Biochemist: The target is the carboxypeptidase regulatory-like domain-containing protein from Planctomycetaceae, and the binder is a 94-residue minibinder.
Target sequence: MTGMINGCSQGDRPPIGQVSGSVKIDGEPLSDVIVTFMPENGRPATGLTDKQGKYQLQYLYQVYGCKIGLNKVSIFAPTTGAPSHPIPSKYQEKSELTAEVKAGKNVFDFDLESDAKAKPAPTKKTKEILD
Starting binder sequence: DELIKIILRRFERNPEKAARKLIKLGKKRGFSDETIDNILIVLSLYRKRFKRRGVSEDDVEVFREHLEYQLKQSGKRNPDVWEDFKKVVKEILQ

Folding the sequences together gives this model.
Amino acid sequence: MTGMINGCSQGDRPPIGQVSGSVKIDGEPLSDVIVTFMPENGRPATGLTDKQGKYQLQYLYQVYGCKIGLNKVSIFAPTTGAPSHPIPSKYQEKSELTAEVKAGKNVFDFDLESDAKAKPAPTKKTKEILD
Amino acid sequence: DELIKIILRRFERNPEKAARKLIKLGKKRGFSDETIDNILIVLSLYRKRFKRRGVSEDDVEVFREHLEYQLKQSGKRNPDVWEDFKKVVKEILQ
Repeated sequence: MTGMINGCSQGDRPPIGQVSGSVKIDGEPLSDVIVTFMPENGRPATGLTDKQGKYQLQYLYQVYGCKIGLNKVSIFAPTTGAPSHPIPSKYQEKSELTAEVKAGKNVFDFDLESDAKAKPAPTKKTKEILD
Repeated sequence: DELIKIILRRFERNPEKAARKLIKLGKKRGFSDETIDNILIVLSLYRKRFKRRGVSEDDVEVFREHLEYQLKQSGKRNPDVWEDFKKVVKEILQ
């Protein structure tokens, strides 16, 4: 069934499915962030969110979609510019997000949680503030 | 940096012409078809964004970050791709 031979390249154009969706952080649309679907083998697909946090993946120039199968999803905020919200590393280089892409149209929405929301300013509870 | 702003605006105004020049000059400079595709993909992603507003220095830097990220994820090891891209842009604008 599975061959032991696998270090070889696949064909040039595997089956792809169309992928779109949205990205939010703490319930707010997350604009101008890079969405990357990385398959286990082969070419990644990339997209850029708009003002409403919507994205569409592009596999090759003017070919929209992503390789069918399990993909690791990374949502990368550029380090320059003025991103609206910092993105925790568990959604970027250490991403824990995945998506199973199927033939035809796929919609994947990502609702992220920022670290800032979980870490408010120090409170008046002095007993807990100590290391 | 100024040259990159100009090519981003040219791609926004006439993407077909800019893409044809990029393909021709990129191949002449030894870019693989995959590298050229990645450059064009990233250019196309940012075209609509620049249509809404002009191109700032931060926009150039974000574009560079995305391009380098995309090329790294594609498995291409080309430490000089940004410098080579700038040279191709310079030729396009002549």

Structural biologist: Every structure and every binding outcome here is computed; they reflect predicted interface quality, and no experiment stands behind them.

Biochemist: Take E34M + D58E first, one substitution in helix 3 and one in helix 4. Is the variant affinity-enhancing, affinity-reducing or neutral toward the target?

Structural biologist: Affinity-reducing, by prediction, so the parent stays as it is. In the parent, the binder's E34 forms a salt bridge with the target's R43; M34 keeps only a slight contact with it. E58, like D58, grazes the target's T80, and also reaches G81. The likely reason is charge: methionine has none to offer an arginine. The two changes came together, though, so that is an inference.

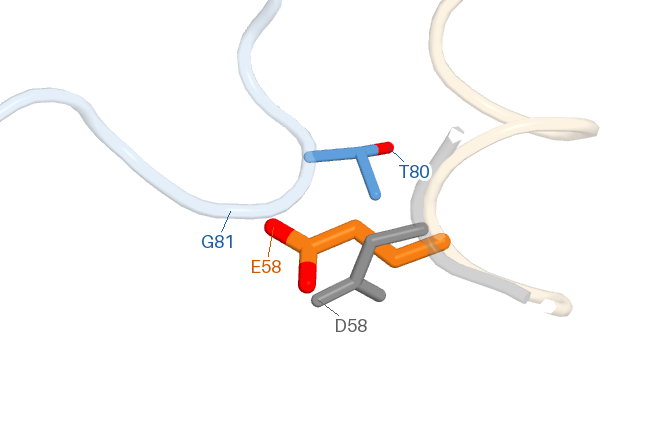
D58E on the binder, drawn with the target's T80 and G81; the old side chain is gray, the new one orange and the target's residues blue. Dashes in these pictures mark polar contacts in a single prediction; only those that persist from model to model count as bonds in the text.

Biochemist: Next, L40A + R49K, in helix 3 and the loop after it. Stronger or weaker?

Structural biologist: Weaker, in the predictions, and the parent is kept. K49 still forms the salt bridge that R49 makes with the target's D32, and A40 still touches the target's Y61, as L40 does. The losses are elsewhere: the binder's F11 comes away from Y61, D37 loses its hydrogen bond to the backbone of Y61, and E65 loses one to the backbone of T80. Alanine's smaller side chain may support the contacts around Y61 less well.

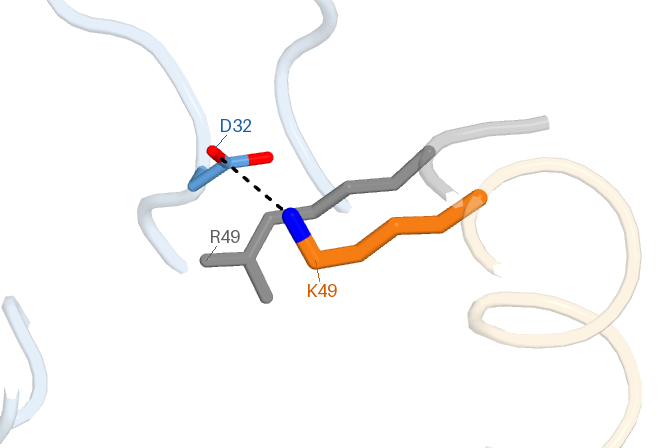
R49K on the binder, drawn with the target's D32.

Biochemist: D37Q + S74Q, in helices 3 and 4. Does it reduce binding to the target?

Structural biologist: No, predicted binding holds, about level with the parent, which is retained. Q37 does what D37 did: it rests against the target's L60 and hydrogen-bonds to the backbone of Y61. Q74 settles against P44, where S74 made only a glancing contact. Glutamine is uncharged but still polar, which probably explains why the bond at 37 survives.

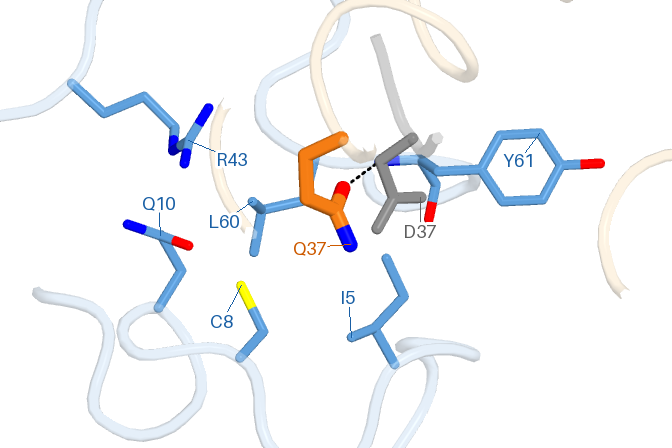
D37Q on the binder, drawn with the target's I5, C8, Q10, R43, L60 and Y61.

Biochemist: D58A + V62A, both in helix 4. How would you classify it?

Structural biologist: Neutral, as predicted, and not carried forward. A58 grazes the target's T80 just as D58 did. V62 touches both P78 and T80; the smaller A62 keeps P78 only. E65 also loses its hydrogen bond to the backbone of T80. These losses seem to cost little, so this edge of the interface may tolerate trimming.

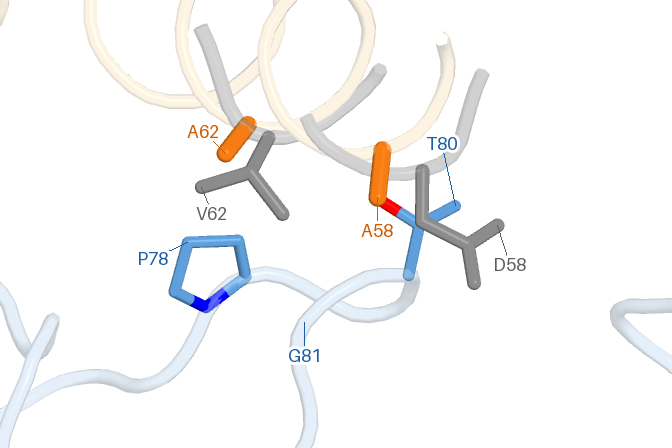
V62A and D58A on the binder, drawn with the target's P78, T80 and G81.

Biochemist: Y46F + Q70Y, in helices 3 and 4. Stronger or weaker?

Structural biologist: Much weaker, by prediction; the parent stands. The contacts don't show why. F46 keeps the contact Y46 has with the target's L48. Y70 holds on to T46, as Q70 did, and adds P44, while the binder's H66 gains P78. Nothing listed is lost, so I can't assign the drop to either substitution.

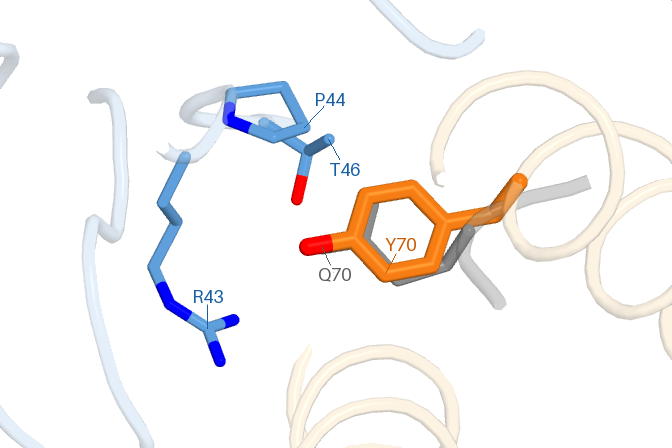
Q70Y on the binder, drawn with the target's R43, P44 and T46.

Biochemist: D37P + S44Y, both in helix 3. Does it reduce binding?

Structural biologist: Yes, it reduces predicted binding by a wide margin, and the parent is unchanged. D37 normally touches the target's L60 and hydrogen-bonds to the backbone of Y61; S44 hydrogen-bonds to Q58 and lies against Y61. In the variant, neither new residue is placed reliably, so there are no new contacts to read. Proline tends to disrupt a helix, which is a plausible cause, but S44Y changed alongside it.

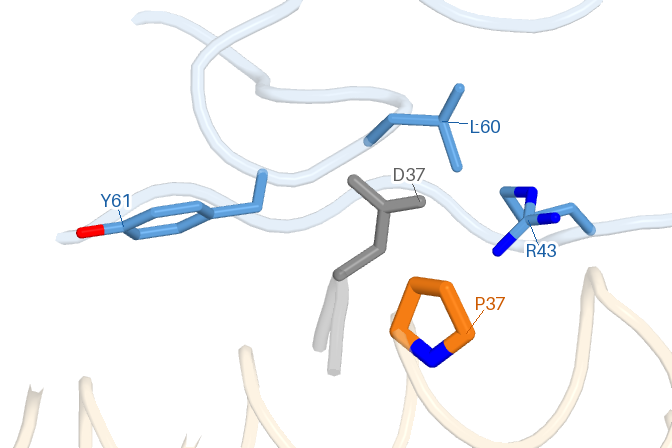
D37P on the binder, drawn with the target's R43, L60 and Y61.

Biochemist: L40Y + S44P, again in helix 3. What class?

Structural biologist: Strongly affinity-reducing, in the model, so the parent is kept. Y40 leaves the target's Y61 for I5. P44 still touches Y61 but loses S44's hydrogen bond to Q58. F11 also loses Y61, E34 its salt bridge with R43, and D37 its bond to the backbone of Y61. New contacts from D37 to R43 and I41 to Y59 don't appear to compensate. A proline within this helix may again be part of the problem.

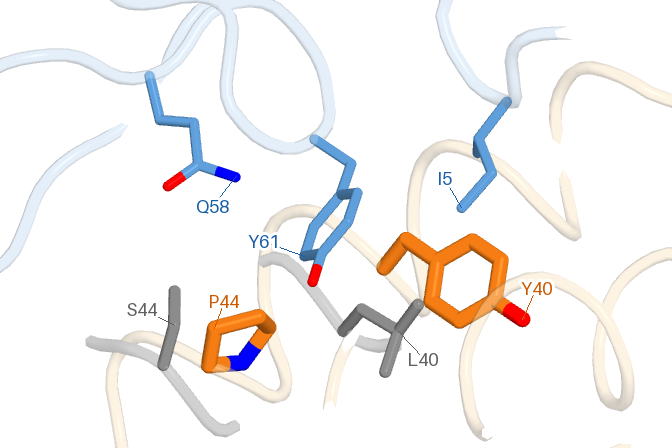
S44P and L40Y on the binder, drawn with the target's I5, Q58 and Y61.

Biochemist: D58A + S74H, both in helix 4. Stronger or weaker?

Structural biologist: Stronger, by prediction, and both substitutions are carried into the new parent. A58 still only grazes the target's T80. H74 lies against R43 and P44, where S74 had a glancing contact with P44 alone. The larger, aromatic histidine probably supplies the gain. D58A was also in a neutral variant, which fits, but neither change was tested alone.

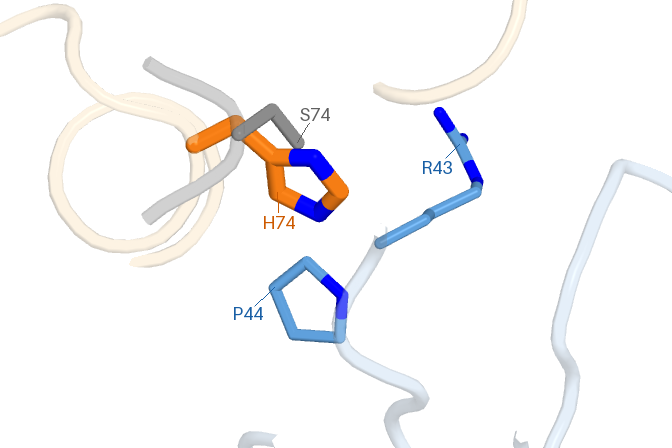
S74H on the binder, drawn with the target's R43 and P44.

Biochemist: On that parent, L40Y + L45M, in helix 3. Does it reduce binding?

Structural biologist: Yes, predicted binding falls sharply, and the parent stays. Y40 does touch the target's Y61 this time, as L40 does. M45 trades L48 for T46 while keeping G47. But the whole binder shifts in its predicted position, and F11 loses Y61. Tyrosine is bulkier than leucine and may not fit here, though L45M could contribute.

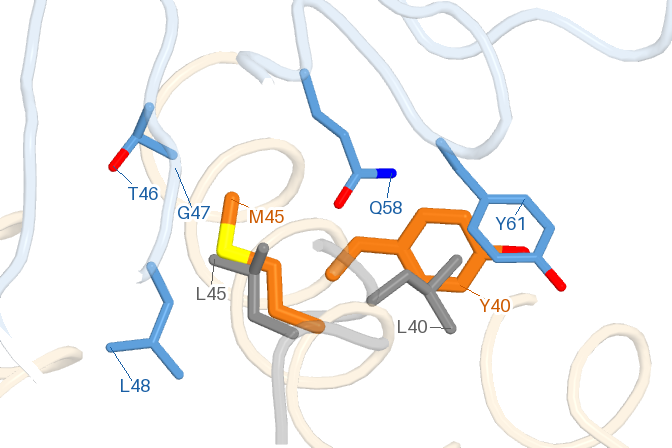
L45M and L40Y on the binder, drawn with the target's T46, G47, L48, Q58 and Y61.

Biochemist: L40M + E65R, in helices 3 and 4. Your classification?

Structural biologist: Neutral, as computed, and the parent is retained. M40 keeps the contact with the target's Y61. E65 touches P78 and T79 and hydrogen-bonds to T79 and T80, side chains and backbone alike; R65 has none of those bonds and touches P78 and T80. R49 gains a bond to the backbone of T49 but leaves D32, and V62 swaps T80 for T79. Gains and losses may roughly cancel.

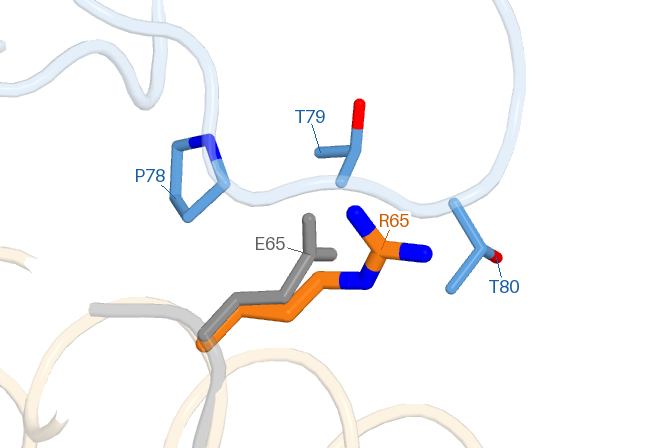
E65R on the binder, drawn with the target's P78, T79 and T80.

Biochemist: Y46L + H74S, in helices 3 and 4. Stronger or weaker?

Structural biologist: Neither; the prediction is about equal, and the parent keeps Y46 and H74. L46 has only a slight contact with the target's L48, and S74 loses R43 and most of P44. S44's bond to Q58 goes too, as do R49's contact with D32 and V62's with P78. In return, E34 rests on R43, L45 on T46 and R77 on M38. Those gains may offset the losses, which leaves histidine's benefit at 74 less certain.

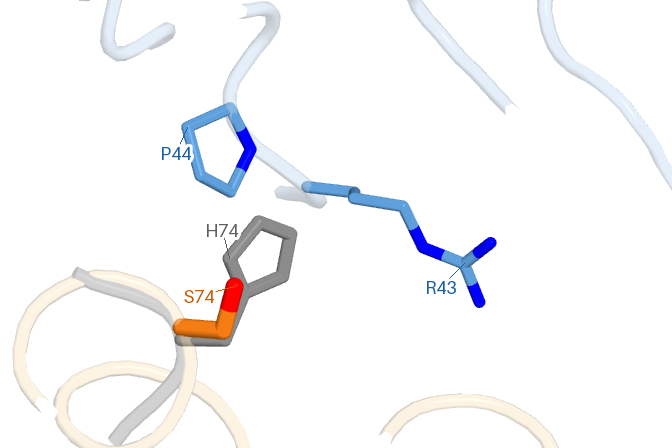
H74S on the binder, drawn with the target's R43 and P44.

Biochemist: K27R + I41M, in helices 2 and 3. Does it reduce binding?

Structural biologist: Yes, it reduces it, by prediction, and the parent holds. K27 has no lasting contact with the target, and R27 merely grazes C8. I41 touches Q58, L60 and Y61; M41 keeps the first two, loses Y61, and adds T46 and Y59. R49 also leaves D32, and Q70 leaves T46. Losing I41's nonpolar contact with Y61 is a reasonable suspect.

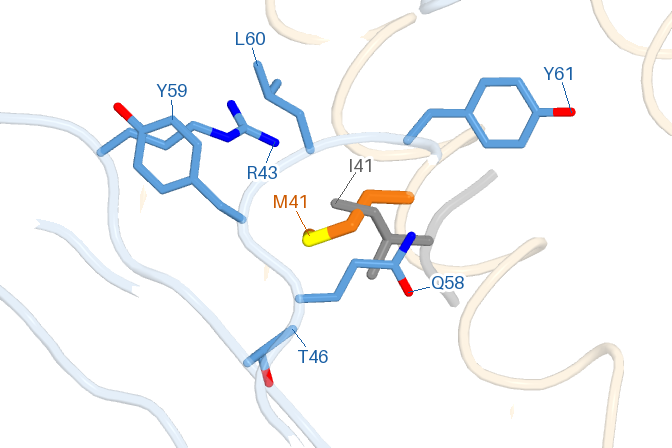
I41M on the binder, drawn with the target's R43, T46, Q58, Y59, L60 and Y61.

Biochemist: E34A + D37A, both in helix 3. How does it classify?

Structural biologist: Strongly affinity-reducing, in the predictions; the parent is unchanged. In this parent's model, E34 lightly touches the target's R43 and D37 rests on L60. Neither alanine is placed reliably, so the new contacts can't be read. The variant removes two acids near a target arginine, and that loss of charge may matter. Which acid counts for more is unresolved.

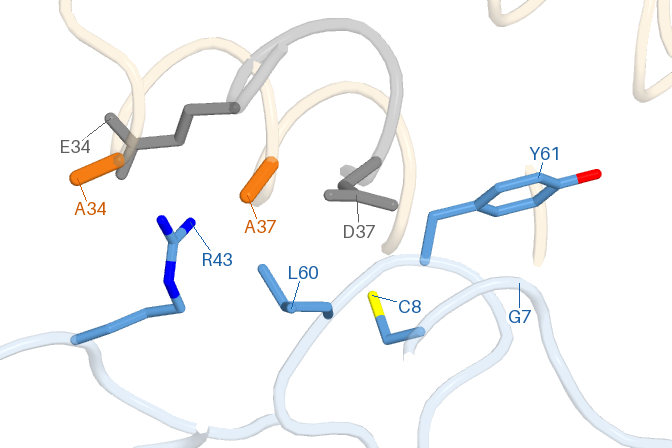
D37A and E34A on the binder, drawn with the target's G7, C8, R43, L60 and Y61.

Biochemist: E61Q + E65K, both in helix 4. Stronger or weaker?

Structural biologist: Stronger, by prediction, and both join the parent. Q61 has less contact with the target's T80 than E61 had. K65 gives up E65's bonds to T80 and to the T79 side chain, but keeps P78, T79 and the bond to the T79 backbone, and adds F76. R49 gains bonds to the backbone of L48 and T49, while losing its contact with D32; V62 loses T80. Lysine's long, partly nonpolar side chain probably helps it reach F76, though E61Q may share the credit.

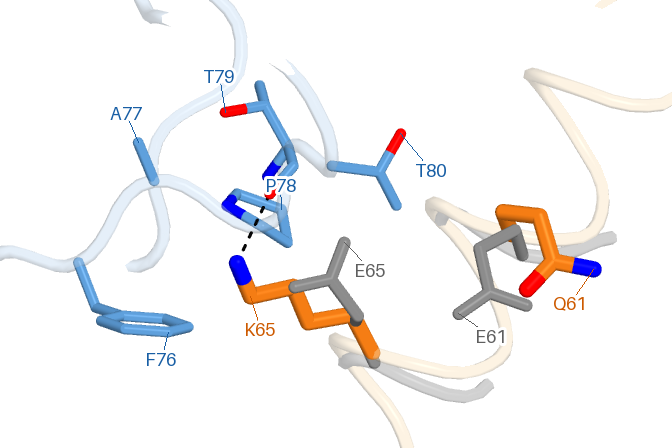
E65K and E61Q on the binder, drawn with the target's F76, A77, P78, T79 and T80.

Biochemist: F11M + N38M, in helices 1 and 3. Does it reduce binding?

Structural biologist: Yes, predicted binding drops a long way, so the parent stays. M11 still touches the target's Y61. N38 hydrogen-bonds to R43, whereas M38 only grazes T46. E34 loses its salt bridge with R43, R49 its bond to the backbone of L48, and K65 its contact with T79. New hydrogen bonds from Y69 to S74 and Q70 to T36 don't make up for it. Methionine's side chain can't replace asparagine's polar contact, a likely factor.

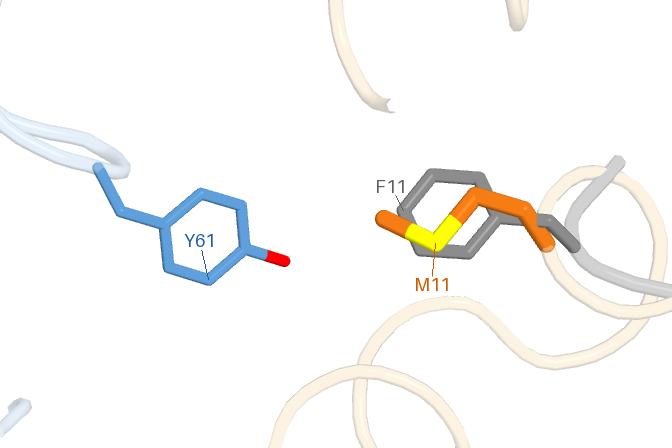
F11M on the binder, drawn with the target's Y61.

Biochemist: N38Y + K65E, in helices 3 and 4. What class?

Structural biologist: Strongly affinity-reducing, as predicted, and the parent is kept. Y38 touches the target's R43 and hydrogen-bonds to the backbone of P44. E65 loses F76 but regains a bond to the T79 side chain. L45 and H66 gain T46, and Q61 gains T80. Against that, E34 loses its salt bridge with R43 and R49 its bond to the backbone of L48. The bulkier tyrosine may disturb E34's pairing, but K65E could also contribute.

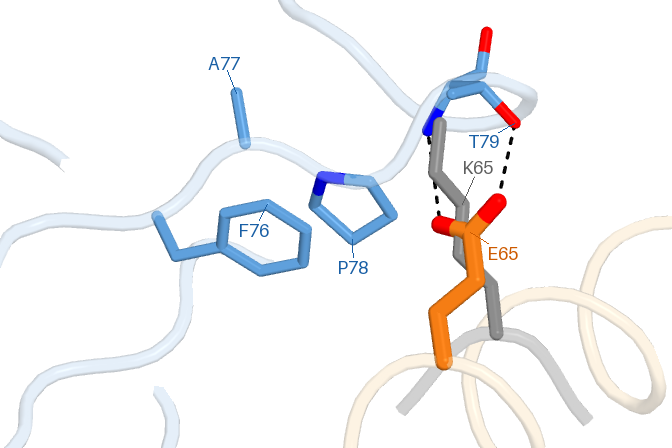
K65E on the binder, drawn with the target's F76, A77, P78 and T79.

Biochemist: Which design comes out best overall?

Structural biologist: The parent from E61Q + E65K, which carries D58A, S74H, E61Q and E65K. Its predicted binding is far stronger than the starting design's.
Final binder sequence: DELIKIILRRFERNPEKAARKLIKLGKKRGFSDETIDNILIVLSLYRKRFKRRGVSEADVQVFRKHLEYQLKQHGKRNPDVWEDFKKVVKEILQ

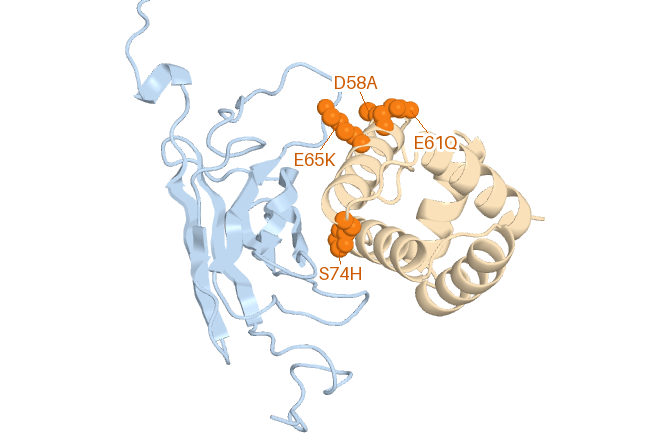
The whole final complex, with the target pale blue, the binder pale orange, and the side chains that differ from the start as orange spheres.

Biochemist: So what does this target want from a binder?

Structural biologist: The predictions favor a helix 3 that presents acids and a small polar residue to the target's R43, and nonpolar side chains to Y61 and its neighbors. E34 and N38 are best kept: every variant that changed either scored lower, always with a second substitution. At 37, glutamine is tolerated, while the alanine and proline variants fall far behind.

At 40, a flexible nonpolar side chain suits Y61: leucine, or methionine at no clear cost. Tyrosine there sits in two much weaker variants. Isoleucine is favored at 41, and serine at 44, where both tyrosine and proline accompany large losses. Avoid proline within this helix. R49 is worth keeping for D32 and the nearby backbone, though lysine preserves the salt bridge.

On helix 4, lysine at 65 is favored for reaching F76, P78 and T79; arginine there only breaks even, so positive charge alone isn't the lesson. Histidine at 74 suits R43 and P44, with some doubt, since the serine variant held level. Positions 58 and 62 seem to accept alanine. Be wary of tyrosine at 70, although its one variant also changed Y46. F11, on helix 1, meets Y61, but its only test came with N38M, so its own weight remains open.